Q: The target is a substrate-binding periplasmic protein from Tolumonas: MKLSWLLPAYTFIALANAAPMPLTFLSEQNPPVNYEDDRQKAAGFSVELLKLIWRQLDEPQQPIKFLPWARAYYIAQTEPGSVLFATSRTADRENMFKWVCPISTAAVALFRRKKEHFDLTSTSAINDLTIGVIRADIAEDVVIAKTYNKGRLIKARNTEQLIRLLQSGKIDMIAAYEPVVYTTIQQMGLSPVDYPKELVLQRMTDCFAFNRSTSDNVINNYQKALAKVRESGEYRNLVNHYHMLDFK

The starting nanobody, numbered sequentially along its chain: QVQLQESGGGLVQAGGSLRLSCAASGHTGIIEVVGWFRQAPGKEREFVGAIGWVSGKTSYADSVKDRFTISRDNAKNTVYLEMNNLKPEDTAVYYCAAVYAARRLRLLPEEVHYWGQGTQVTVSS

A: All structures and outcomes here are computed estimates, not measurements.

Q: Is predicted binding gained or reduced with E32Q in CDR1?

A: Gained. The binder's Glu32 hydrogen-bonds to target Tyr73 and forms a salt bridge with Arg93, whereas Gln32 rests against target Asp92. Shedding a negative charge beside that aspartate may outweigh losing the bridge. This design becomes the baseline.

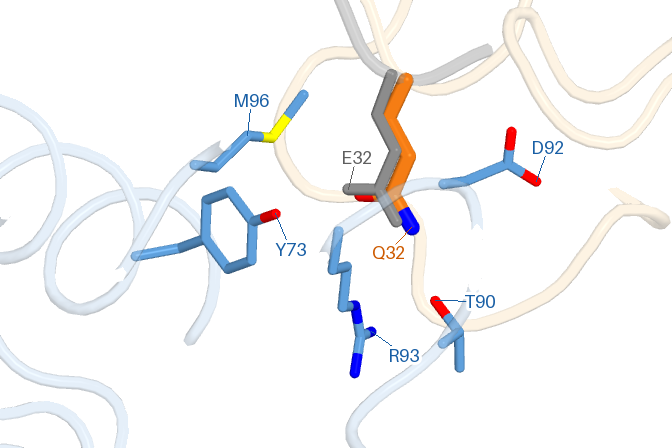
E32Q near target Tyr73, Asp92 and Arg93, with the old side chain gray, the new one orange and target residues blue. In every panel, a dashed line is a polar contact in that particular model; the description keeps to bonds found in a majority of the models.

Q: What is the predicted effect of A101G, in CDR3, on complex formation?

A: It is strongly disfavoured, with no reliable placement on the target. The binder's Ala101 fits its methyl against target Ala70 and Tyr73 while its backbone hydrogen-bonds to Trp69. Glycine removes that methyl and may loosen the loop.

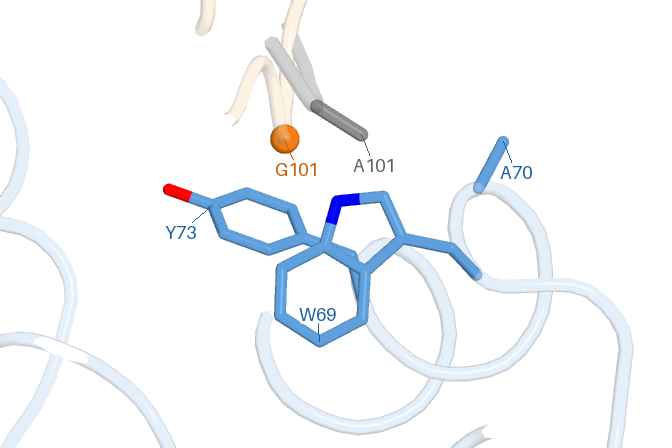
A101G laid onto the baseline's pose, beside target Trp69, Ala70 and Tyr73.

Q: Say whether S55F in CDR2 raises predicted binding.

A: It doesn't; it lowers it sharply, leaving no convincing pose. The binder's Ser55 hydrogen-bonds to target Asp92 through both backbone and hydroxyl. Phenylalanine has no hydroxyl and is probably too bulky here.

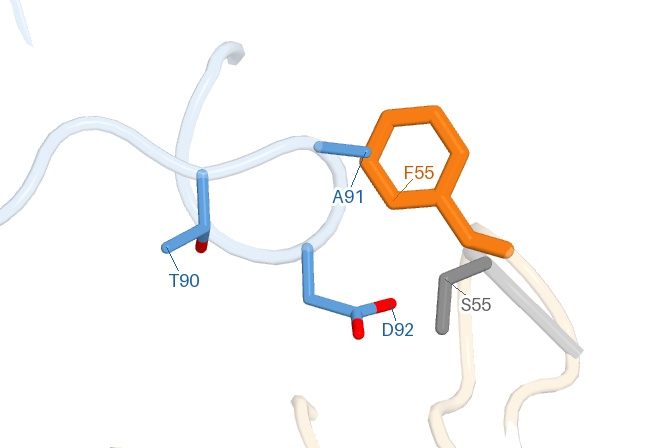
S55F laid onto the baseline's pose, beside target Ala91 and Asp92.

Q: Does H113Q in CDR3 gain or lose modelled binding?

A: It gains. The binder's His113 lies against target Ala70, which Gln113 only grazes. A lighter contact doesn't explain the gain, though a flexible amide may be easier to accommodate than a ring. The replacement joins the baseline.

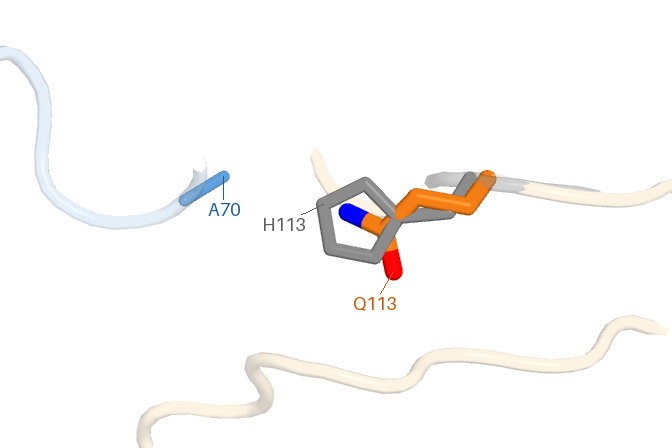
H113Q beside target Ala70.

Q: Predict how Q32H affects complex formation.

A: The prediction is strongly unfavourable, and the docking becomes uncertain. In the current baseline, the binder's Gln32 hydrogen-bonds to target Tyr73 and nestles against Asp92 and Arg93. A rigid histidine ring may be unable to follow the same path.

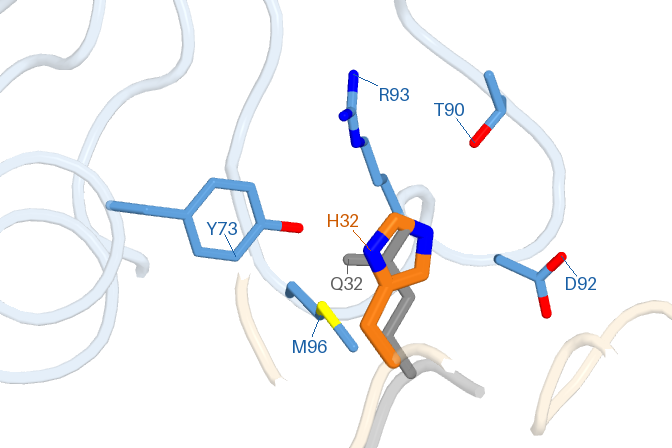
Q32H near target Tyr73, Asp92 and Arg93.

Q: Do G29R in CDR1, S55E in CDR2 and L108V in CDR3 together raise predicted binding?

A: They don't; it falls steeply, with no dependable pose. In the baseline, Gly29 skims target Met96, Ser55 bonds to target Asp92, and Leu108 leans on target Ala136. Glutamate could repel Asp92, but this design cannot single out any replacement.

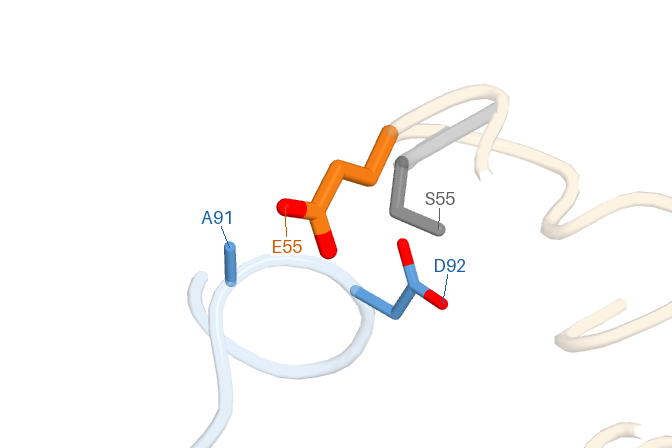
S55E beside target Ala91 and Asp92.

Q: With H27Q in CDR1, is predicted binding gained or reduced?

A: Neither; it's about the same. The binder's His27 has no lasting contact, and Gln27 only brushes target Tyr74, apparently too lightly to matter. The baseline keeps histidine.

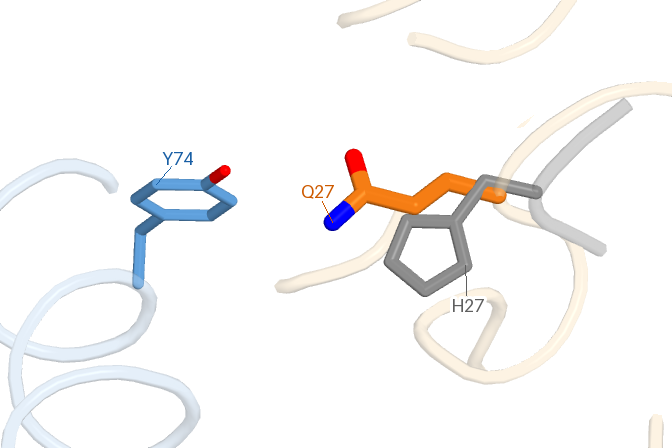
H27Q beside target Tyr74.

Q: How should V54T in CDR2 affect complex formation?

A: It is predicted to be disfavoured. Like Val54, the binder's Thr54 sits against target Asp92 and bonds to it through the backbone, so the contacts don't explain the loss. Swapping a methyl for a hydroxyl may put polarity where a nonpolar surface fits better.

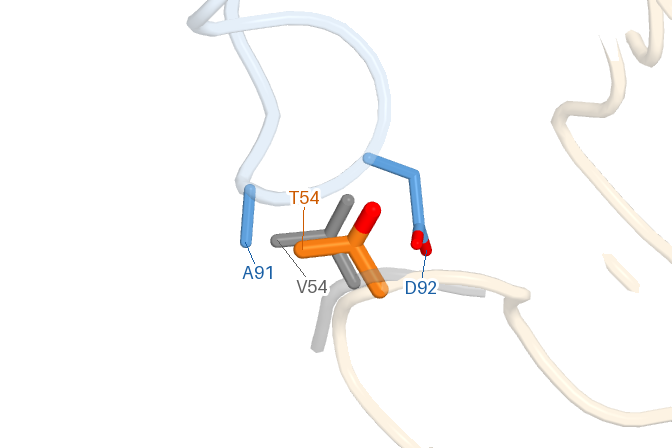
V54T beside target Ala91 and Asp92.

Q: Say whether G52K in CDR2 raises expected binding.

A: It doesn't; it lowers it greatly, and no credible pose emerges. The binder's Gly52 just reaches target Asp92. Lysine offers a complementary charge, but there is probably no room for it.

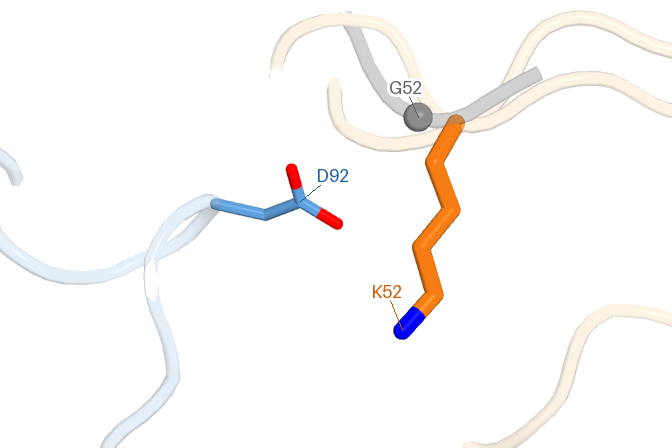
G52K beside target Asp92.

Q: Is modelled binding gained or reduced by combining H27Q, G29S and V34M in CDR1?

A: Gained. The binder's Gln27 now hydrogen-bonds to target Tyr74, and its Tyr100 picks up contact with target Ala70. Ser29 skims target Met96 as glycine did, and Met34, like valine, makes no persistent contact. H27Q alone changed little, so the credit belongs to the combination, which enters the baseline.

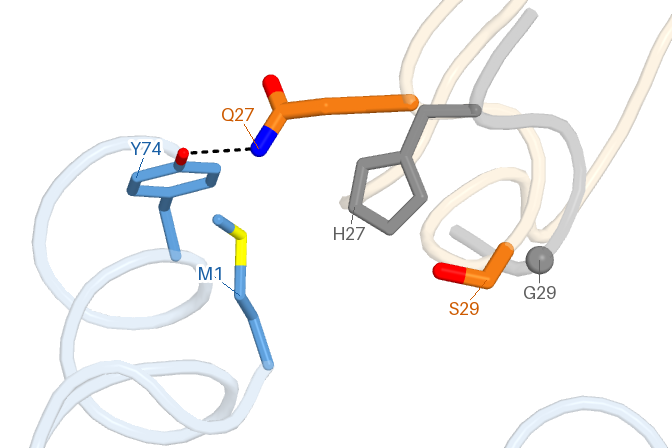
H27Q and G29S, with target Met1 and Tyr74.

Q: Predict the effect of A101G on complex formation in this new baseline.

A: It is predicted to be disfavoured. The binder's Gly101 keeps the backbone bond to target Trp69 but loses alanine's contacts with Ala70 and Tyr73. Binder Ile30 and Tyr100 find new contacts, while Gln32 loses a hydrogen bond to target Arg93 and Arg106 its salt bridge to target Asp141. The methyl seems to help seat the loop.

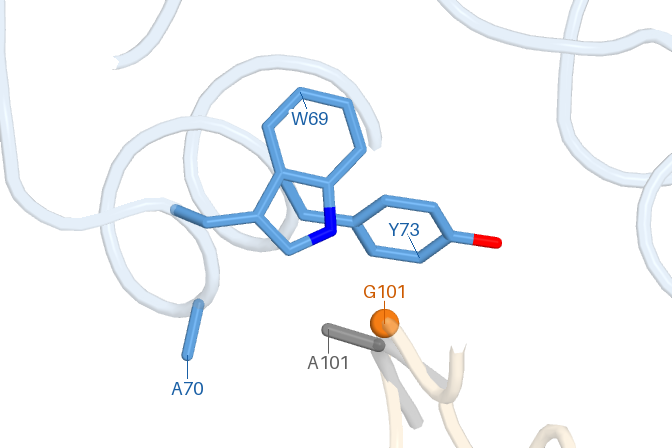
A101G beside target Trp69, Ala70 and Tyr73.

Q: Does G52I raise predicted binding?

A: It doesn't; it lowers it markedly, with no settled pose. Branched, nonpolar isoleucine fares like lysine, suggesting that the trouble is bulk where the binder's glycine approaches target Asp92.

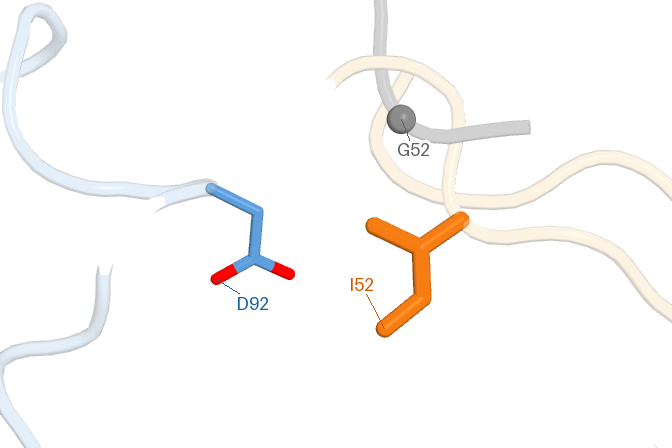
G52I beside target Asp92.

Q: Is computed binding gained or reduced with Q113Y?

A: Reduced. The binder's Tyr113 loses glutamine's light touch on target Ala70. Elsewhere, binder Arg104 gains contact with target Asp141, and Gln32 loses its bond to target Arg93. Histidine and tyrosine both trail glutamine, so rings may suit this position poorly.

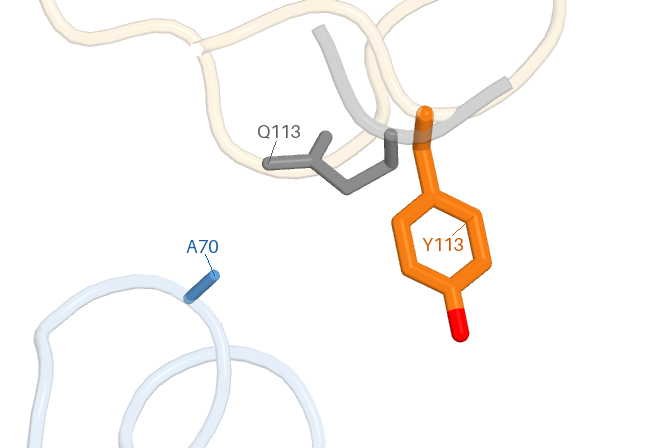
Q113Y beside target Ala70.

Q: What does the prediction say about complex formation with S55G?

A: It is strongly disfavoured. The binder's Gly55 keeps the backbone bond to target Asp92, but the hydroxyl's bond is gone. Binder Val54, Tyr100 and Arg106 also lose packing, and new contacts from Asp62 and Arg104 don't compensate. Since glycine adds no bulk, the hydroxyl itself probably matters.

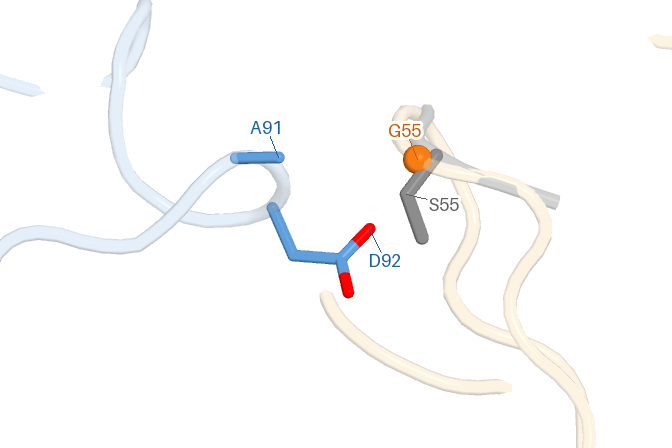
S55G beside target Ala91 and Asp92.

Q: Say whether G52N raises modelled binding.

A: It doesn't; it drops far, without a trustworthy pose. Even a modest polar side chain that could hydrogen-bond to target Asp92 fares badly. The binder likely needs glycine's small size or backbone freedom here.

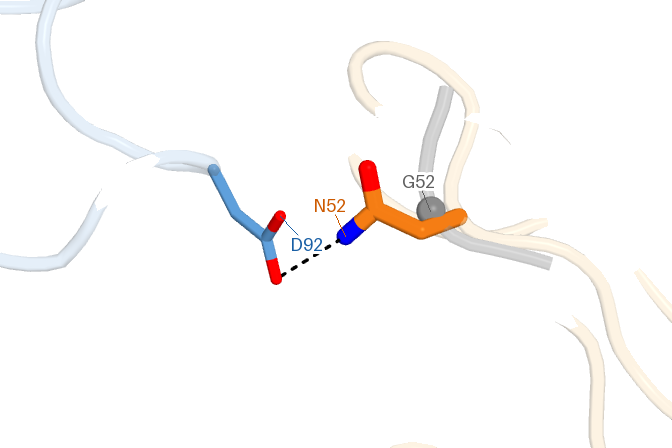
G52N beside target Asp92.

Q: Is predicted binding gained or reduced with S55D?

A: Greatly reduced, and the binder's position becomes uncertain. Aspartate replaces serine's hydrogen-bond donor with a negative charge facing target Asp92, which probably repels it.

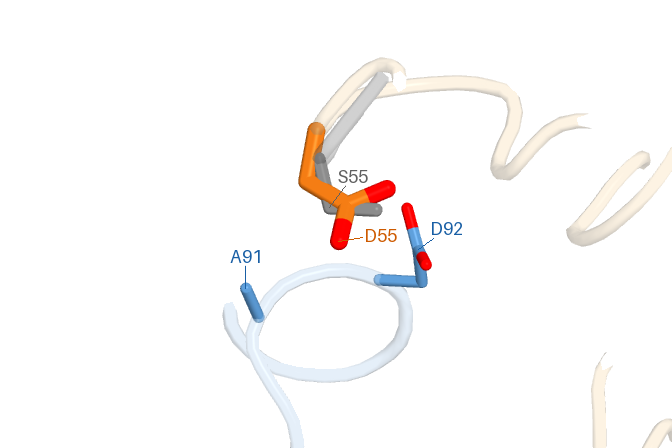
S55D laid onto the baseline's pose, beside target Ala91 and Asp92.

Q: Predict the outcome of R103H, in CDR3, for complex formation.

A: It is expected to be strongly disfavoured. The binder's Arg103 forms a salt bridge with target Glu28 and lies against Trp69. His103 still meets Trp69 but only hydrogen-bonds to Glu28, and binder Gln32 loses its bond to target Arg93. Binder Asp62 and Arg104 add contacts, yet arginine's charge and reach seem to count for more.

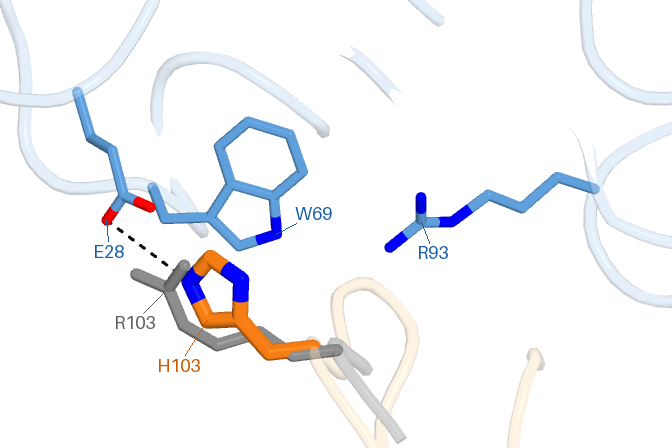
R103H near target Glu28, Trp69 and Arg93.

Q: Which design is best overall?

A: The one carrying H27Q, G29S, E32Q, V34M and H113Q. It is predicted to bind far better than the start, with moderate confidence in its interface.

Its sequence is: QVQLQESGGGLVQAGGSLRLSCAASGQTSIIQVMGWFRQAPGKEREFVGAIGWVSGKTSYADSVKDRFTISRDNAKNTVYLEMNNLKPEDTAVYYCAAVYAARRLRLLPEEVQYWGQGTQVTVSS

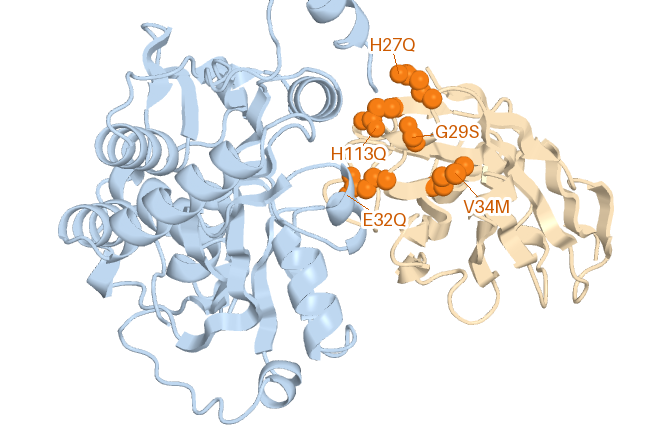
The final complex, with the target pale blue, the binder pale orange and side chains that differ from the start as orange spheres.

Q: What does this target want from a binder?

A: The predictions favour a close fit around target Asp92, which the binder's backbone holds at Trp53, Val54 and Ser55. They prefer glycine at binder position 52, nonpolar valine at 54, serine's small hydroxyl at 55 and neutral glutamine at 32, within reach of target Tyr73 and Arg93.

In CDR3, they favour Ala101's methyl against target Ala70 and Tyr73, and Arg103's long, charged side chain at target Glu28 and Trp69. Binder Arg104 and Arg106 pair with target Asp141, and Tyr100 covers target Ala70 and Tyr74, though these positions are untested. Binder Gln27 reaches target Tyr74, but helps only as part of the set with Ser29 and Met34.

The predictions argue against acidic side chains near target Asp92, added bulk at binder positions 52 and 55, rings at 32 and 113, and trimming away Ser55's hydroxyl, Ala101's methyl or Arg103's charge.